# Interface edits in a minibinder against a Collinsella HTH dtxR-type domain-containing protein

The target is an HTH dtxR-type domain-containing protein from Collinsella.

Target sequence: MALRESGEDYLESIYVLSQRQGIVRSIDVAEYLGVTKASVSKAMATLENNGYVEMGKRDVHLTERGLEVARQMWERHCFFVGLLEDAGVSAEVASQEGCHMEHCLSEESFEKLRAMLGRDGASAPIMTD

Starting binder sequence: QSWESFLGYGSPKNLTREQQIQFYQLLVDEFTSEAEETGSPDKAIGRELIAALFEYLKRRVEQ

Computed backbone of the complex, before any changes:
């Protein structure tokens, strides 16, 4: 069964939080995503059953499979947020819109697009008449 | 023609101004397609945003 967009958001949040603070608890995920602890508990159970996370007594860890998805989603997020911010979109709005955009590409399409556009995503116009 | 046909150039910097416009227009067309993805509201919104971003990049080249 394909991983849903909300599942991708959960995995991404665990990844981001783990980079910021190391140990990640379900309450941290709830606060980060703005959802209830009950929603997080249900999502974690599903993700664990599908092999994306491992639940410890006080924390949650990404499996290798979960980490692969999370890194991919975060990379796409940063790419689109960067392009939006370069276009003058505020950081808050860019983050919001980037969250919608990251789910809309296959890995193949994203890798090709990133390779063409580079890290800044919006190359300076080539003014060659 | 597809936007992937421009990948052999390696970077937008290696495209002429008109090739850049065409490259971005093809991306706009790709993401404005009402293809099979309309079953998810979040994906429809995301595709529209991507298309708008590439329209902006195209217009910046056109100025």
């Amino acid at each position: 069964m394909a991983l849903r967009e909300s599942g991708e958001d959960y995995l991404e949040s665990i990844y981001v939080l783990s980079q910021r603070q190391g140990i990640v608890r379900s309450i941290d995920v709830a606060e980060y995503l703005g959802v209830t602890k009950a929603s997080v508990s249900k999502a974690m159970a599903t993700l664990e059953n599908n092999g994306y996370v491992e639940m410890g007594k006080r924390d949650v860890h990404l499996t290798e499979r979960g980490l692969e998805v999370a890194r991919q989603m975060w990379e796409r997020h940063c790419f689109f947020v960067g392009l939006l911010e370069d276009a003058g979109v505020s950081a808050e709005v860019a983050s919001q819109e980037g969250c919608h955009m990251e789910h809309c590409l296959s890995e193949e399409s994203f890798e090709k697009l990133r390779a063409m556009l580079g890290r800044d995503g919006a190359s300076a116009p080539i003014m060659t008449d | 023609q597809s936007w992937e046909s421009f990948l052999g150039y390696g970077s937008p910097k290696n495209l002429t101004r008109e090739q850049q416009i065409q490259f971005y227009q093809l991306l706009v067309d790709e993401f404005t397609s009402e293809a099979e993805e309309t079953g998810s509201p979040d994906k429809a919104i995301g595709r529209e945003l991507i298309a708008a971003l590439f329209e902006y990049l195209k217009r910046r080249v056109e100025q």

All structures and changes in binding described here are computed predictions, not laboratory measurements.

Trial 1. The starting binder receives S11A/L27Y/F31M/L53M. Its loop residue S11 grazes target M116, L27 and F31 in helix 2 rest on target L113 and L105 respectively, and L53 in helix 3 meets target L83 and M101. The predicted verdict is a greatly impaired binder, so the starting design remains the running best. The variant has no reliable placement on the target. A bulkier, more polar tyrosine may fit poorly against target L113, though no edit is isolated.

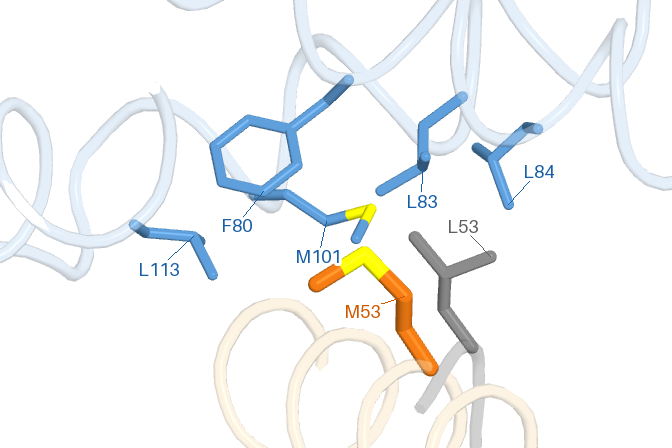
Binder edit L53M near target F80, L83 and M101, with the old side chain gray, the new one orange and target residues blue. These views use one predicted model apiece and draw its polar contacts as dashes; the discussion ignores those that don't recur across predictions.

Trial 2. S11I/P12T/G46V/F54W alters two loop residues touching target M116 and two in helix 3, where G46 brushes target H100, M101 and C104, and F54 lies against target L113 and L117. The set is expected to weaken binding greatly and is dropped. No dependable complex emerges, possibly because valine and tryptophan need more room than this helix face allows.

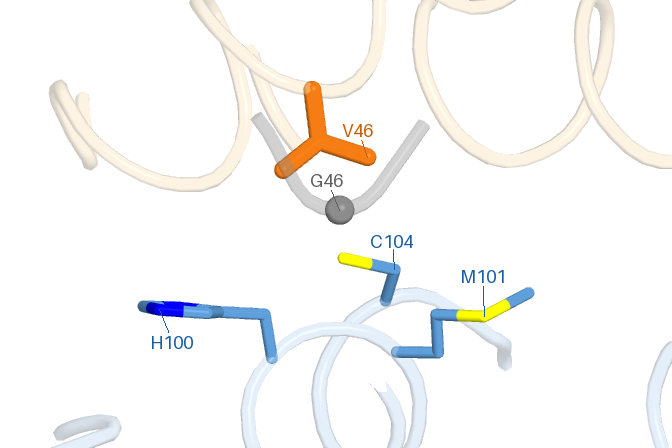
Binder edit G46V beside target H100, M101 and C104.

Trial 3. In L7I/L27F/S40D/L49Y, the original L7 of helix 1 contacts target K112 and M116, L27 contacts target L113, and L49 of helix 3 contacts target E97 and M101. Loop residue S40 has no lasting partner. Of the two designs, the better predicted binder is by far the running best, which is retained. The variant's position is uncertain, and aromatic rings replacing two leucines may crowd the interface.

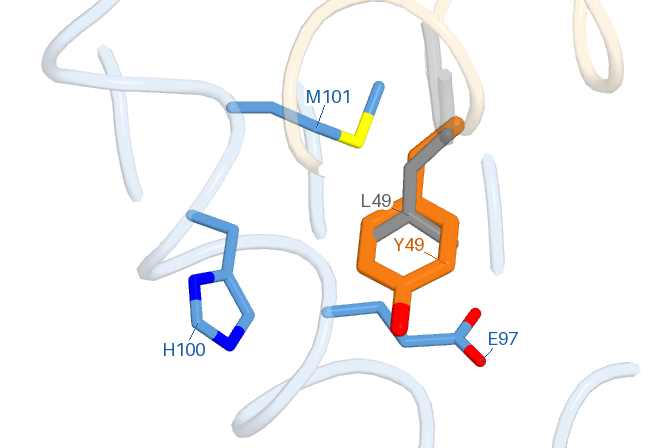
Binder edit L49Y beside target E97, H100 and M101.

Trial 4. S40E/L57R changes the same unengaged loop serine and a helix 3 leucine that touches target A122. Swapping in this pair is predicted to leave an about equally good binder, and it is not carried forward. R57 forms a salt bridge with target D86, while E40 finds no steady partner. Binder D42 no longer sits near the like-charged target E5, and binder L53 loses target M101. The electrostatic gains may simply offset the lost packing.

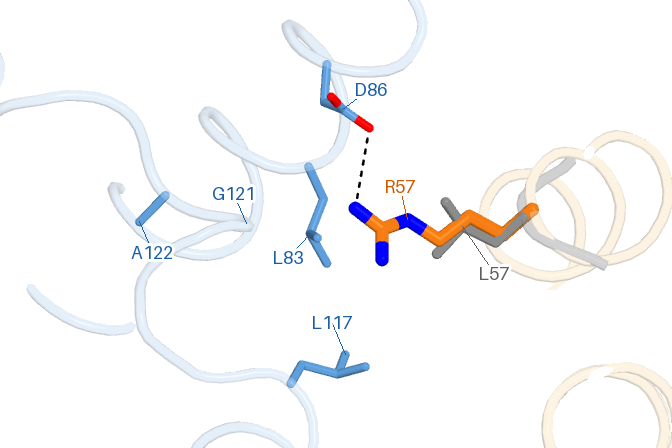
Binder edit L57R with target L83, D86, L117 and A122.

Trial 5. F23W/L49Y enlarges F23 in helix 2, which leans on target M116 and L117, and L49, which meets target E97 and M101. The variant shows a large loss in predicted affinity and is discarded. It cannot be placed with confidence. Tyrosine at 49 is shared with trial 3, suggesting a poor fit, although the tryptophan could also be responsible.

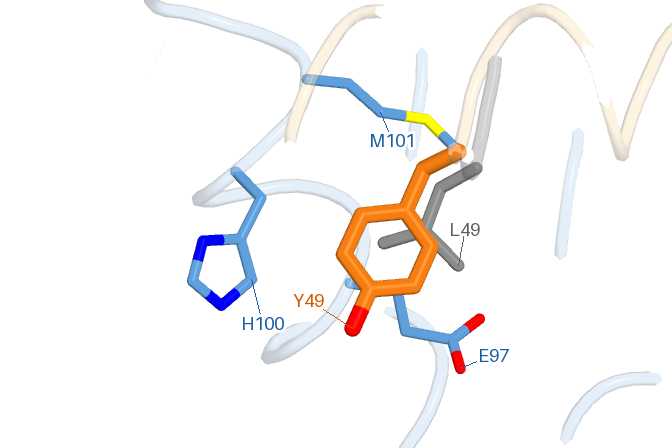
Binder edit L49Y shown with target E97, H100 and M101.

Trial 6. P12V/Q20N replaces the loop proline lying on target M116 and shortens a helix 2 residue without steady target contact. Following these edits, the modelled complex shows greatly improved binding, and the variant becomes the running best. V12 packs against target M116 and L117, and its backbone hydrogen-bonds to that of target M116. N20 stays unengaged, binder I50 gains target C104, and binder D42 is no longer close to target E5. Unlike proline, valine has a backbone NH to donate, which may let the loop anchor itself, though the two edits are not tested separately.

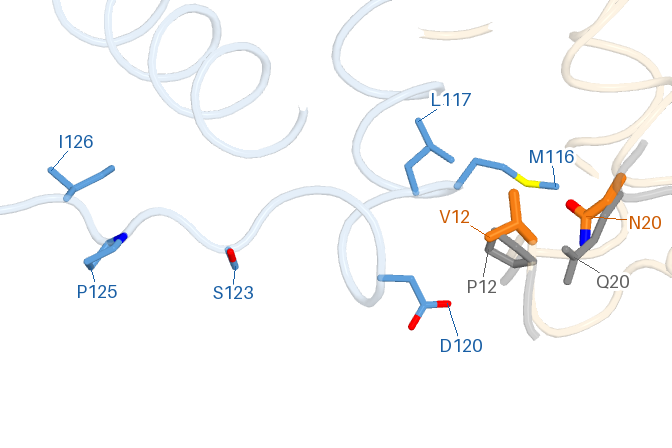
Binder edits P12V/Q20N with target M116, L117, D120 and P125.

Trial 7. D42K/R47N/E55D/Y56H falls entirely in helix 3, where R47 touches target C104, Y56 touches target A87, and the two acidic residues make no persistent contact. The computed verdict is a severely impaired binder, and the running best stands. With no trustworthy complex to inspect, lost tyrosine packing on target A87 is only one possible cause.

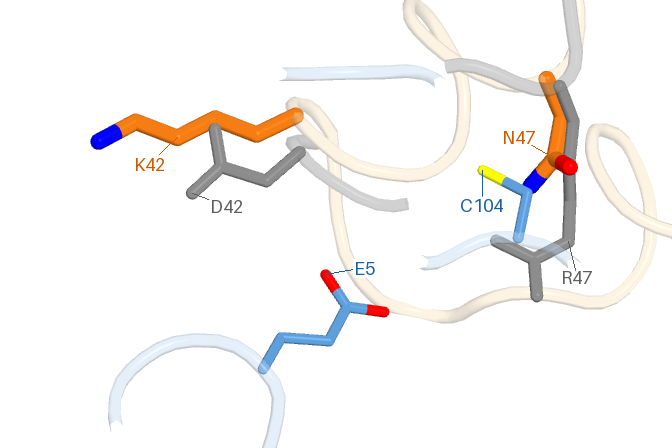
Binder edits R47N/D42K near target E5 and C104, with the variant overlaid on the earlier design's pose.

Trial 8. D42Q/R47N/L49E/I50L also lies in helix 3. D42 has no steady partner, R47 meets target C104, L49 meets target E97 and M101, and I50 meets target F80, M101 and C104. The set is expected to improve binding, and it joins P12V/Q20N in the running best. Q42 grazes target E5, N47 keeps target C104, and L50 keeps target F80 and M101 but loses C104, which binder K43 now contacts. E49 preserves the leucine's contacts and adds packing and a hydrogen bond with target H100. That bond plausibly outweighs the nearby like charge of target E97, although the gain belongs to the four edits together.

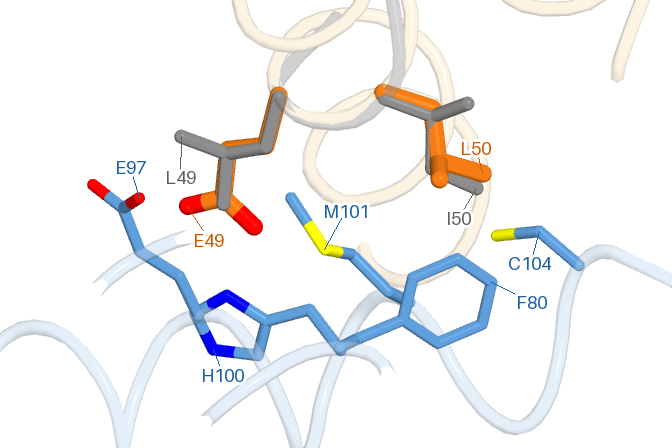
Binder edits L49E/I50L among target F80, E97, H100, M101 and C104.

Trial 9. L7F/Y56Q replaces the helix 1 leucine on target K112 and M116 and the helix 3 tyrosine on target A87. Between the running best and this variant, the prediction strongly favors the running best, which is kept. No convincing binding arrangement is found. Phenylalanine may be the wrong shape at 7, or glutamine may offer too little nonpolar surface at 56.

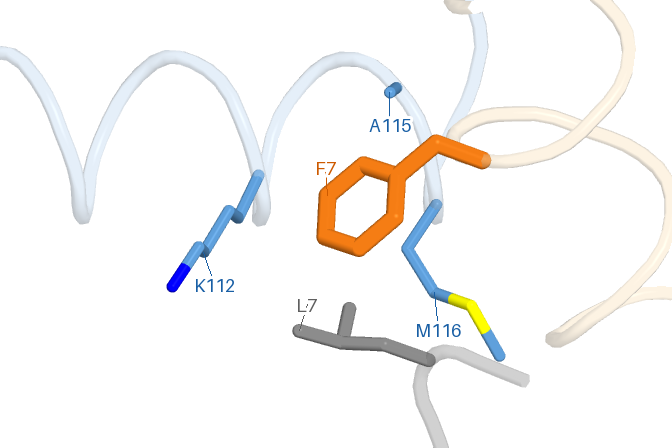
Binder edit L7F near target K112, A115 and M116, superimposed on the earlier design's pose.

Trial 10. K13I/L53F/Y56W/R60W changes an unengaged loop lysine and three helix 3 residues. L53 contacts target L83 and M101, Y56 contacts target A87, and R60 hydrogen-bonds to the backbone of target P125. Swapping these in is predicted to leave a far weaker binder, so none is kept. The complex is unresolved, but three large rings could overcrowd the helix face, and the arginine's hydrogen bond is probably lost.

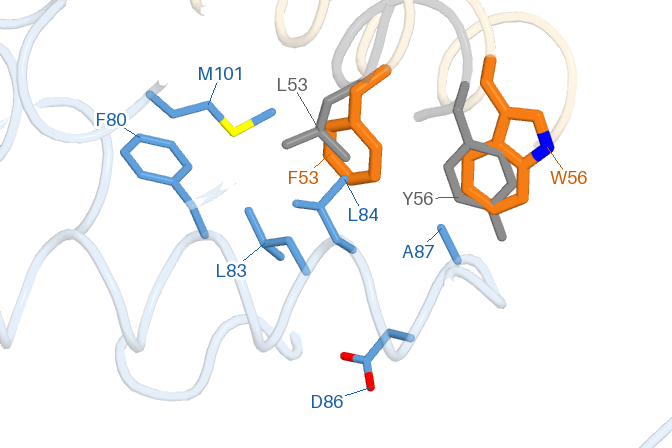
Binder edits L53F/Y56W near target L83, A87 and M101, overlaid on the earlier design's pose.

Trial 11. L26E/K43E/I45E/N47F pairs a helix 2 position lacking steady contact with three in helix 3: K43 on target E5 and C104, I45 on target H100, and N47 on target C104. The variant shows a steep loss in computed affinity and is set aside. Its placement is unreliable. Repulsion between binder E43 and target E5 is a reasonable suspect, alongside lost nonpolar packing at 45.

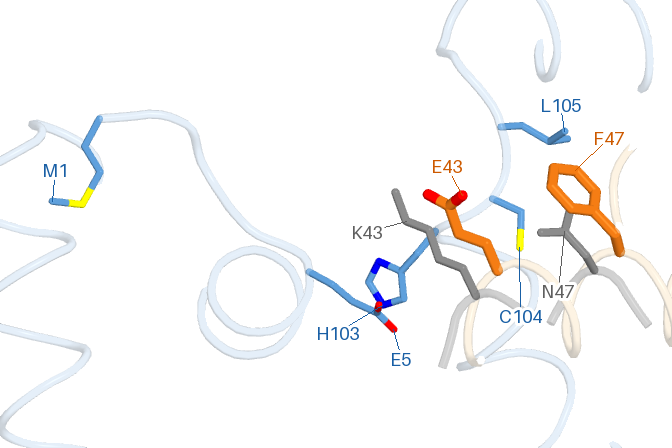
Binder edits K43E/N47F with target E5, H103, C104 and L105.

Trial 12. W3F/V12F/Y24F/E49L spans the binder. W3 in helix 1 lies on target K112 and L113, and Y24 in helix 2 on target L117, while V12 and E49 supplement their packing with hydrogen bonds to target M116 and H100 respectively. Following these edits, predicted binding is greatly impaired, and the running best is unchanged. No clear bound position emerges. Leucine cannot make the glutamate's hydrogen bond, and the smaller ring at 3 may cover less of the target.

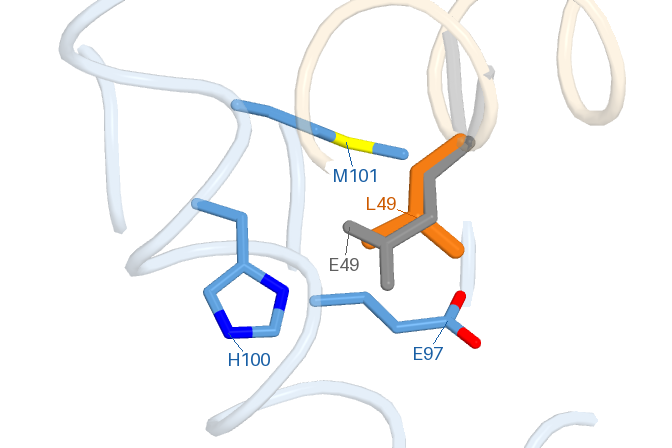
Binder edit E49L near target E97, H100 and M101, placed on the earlier design's pose.

Trial 13. F31L/R60L replaces the helix 2 ring on target L105 and the helix 3 arginine bonded to the backbone of target P125. The predicted verdict is a much poorer binder, which is not retained. Neither leucine holds a steady contact, and the binder shifts, so that its K43 and N47 lose target C104 and its E49 loses target M101. One or both original side chains may therefore help hold the whole binder in position.

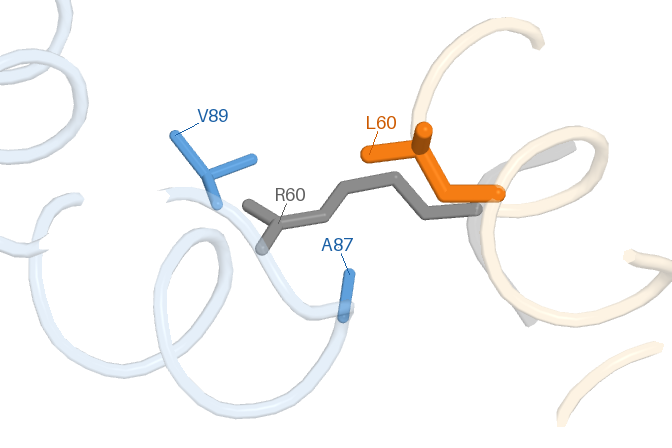
Binder edit R60L near target A87 and V89, with the old binder overlaid on the new pose.

Trial 14. L7I/K43N/L50A/L53A alters L7, on target K112 and M116, and K43, on target E5 and C104. It also trims two helix 3 leucines that together cover target F80, L83 and M101. The set is expected to weaken binding sharply and is dropped. The variant finds no well-defined position, plausibly in part because alanines are too short to cover this hydrophobic patch.

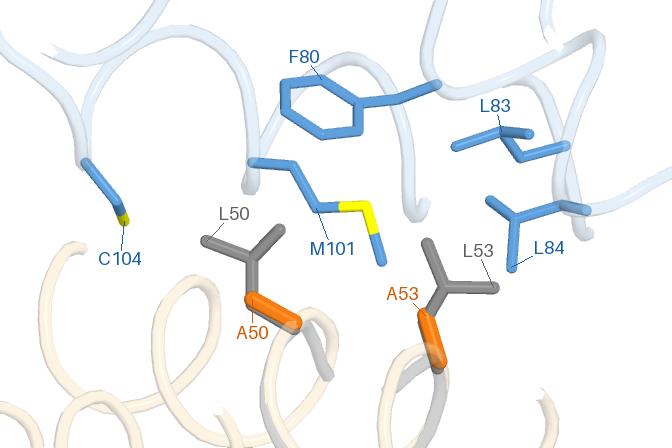
Binder edits L53A/L50A near target F80, L83 and M101, superimposed on the earlier design's pose.

Trial 15. V12F/E49L repeats half of trial 12, changing the loop valine on target M116 and L117 and the helix 3 glutamate on target E97, H100 and M101. Of the two designs, the running best is the better predicted binder by a wide margin, and it stays. F12 keeps the backbone hydrogen bond and the contact with target L117 but stops packing against target M116. L49 touches the same three target residues without the hydrogen bond to H100. Either loss could explain the result, and the loop's backbone bond alone appears insufficient to preserve modelled affinity.

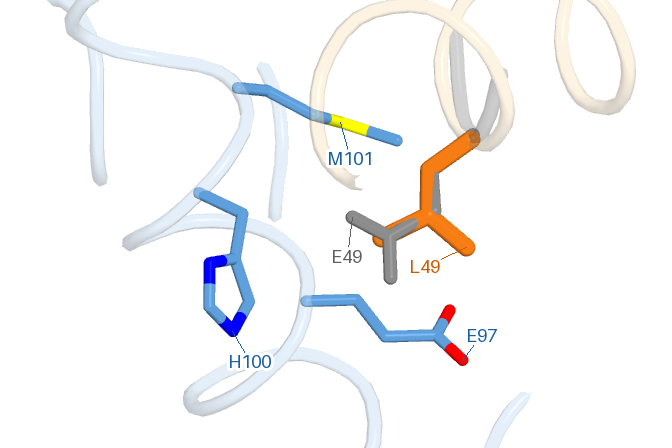
Binder edit E49L beside target E97, H100 and M101.

Trial 16. L7P/Y24R replaces the helix 1 leucine touching target K112 and M116 and the helix 2 tyrosine touching target L117. Swapping in the pair is predicted to give a much weaker binder, and it is discarded. No credible complex is obtained. Proline may disrupt helix 1, and a charged arginine probably suits target L117 less than an aromatic ring does.

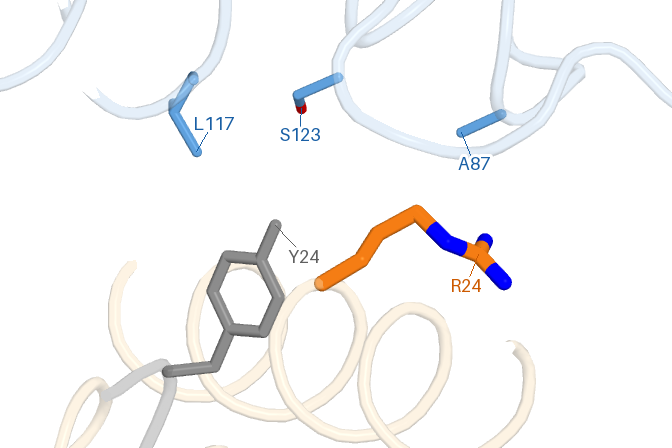
Binder edit Y24R near target A87, L117 and S123, overlaid on the earlier design's pose.

Trial 17. N47Y/L50K changes two helix 3 residues, N47 against target C104 and L50 against target F80 and M101. The variant shows a large drop in predicted affinity, leaving the running best in place. Its binding arrangement is uncertain. Position 50 accepts isoleucine or leucine, so putting a charge against these nonpolar partners is a likely cost, perhaps compounded by the ring at 47.

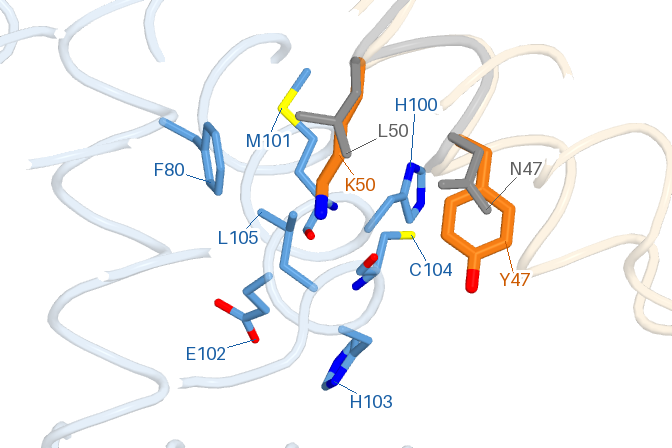
Binder edits L50K/N47Y near target F80, M101 and C104, placed on the earlier design's pose.

The best design overall comes from trial 8 and carries P12V/Q20N/D42Q/R47N/L49E/I50L. It is predicted to bind far better than the starting design, and its interface is modelled with confidence.

Final binder sequence: QSWESFLGYGSVKNLTREQNIQFYQLLVDEFTSEAEETGSPQKAIGNEELAALFEYLKRRVEQ

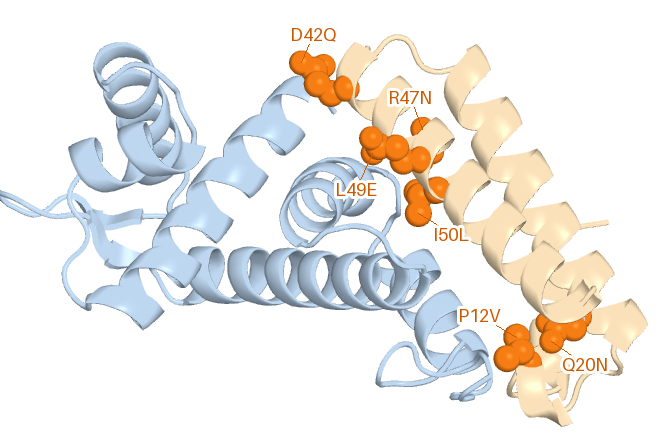
The whole final complex, with the target pale blue, the binder pale orange and side chains that differ from the start as orange spheres.

For this target, the predictions favor a mostly hydrophobic interface with closely matched side-chain sizes. Binder W3, L7, V12, L15, F23, Y24, L27 and F54 supply aliphatic and aromatic surface around target K112, L113, M116 and L117. Medium-sized aliphatic residues at binder positions 50 and 53 cover target F80, L83 and M101, while rings at binder 31 and 56 meet target L105 and A87. Binder K43, I45 and N47 extend the contact over target E5, H100 and C104.

The favored design also makes specific hydrogen bonds. Valine at 12 combines a backbone bond to target M116 with compact packing, glutamate at 49 bonds to target H100, and arginine at 60 reaches the backbone of target P125.

The predictions disfavor designs that add aromatic bulk at binder positions 12, 47, 49 or 53, shrink 50 and 53 to alanine, put lysine at 50 or glutamate at 43, or replace L7, F31, Y56 or R60. Because every trial combines edits, these preferences for individual positions remain inferences.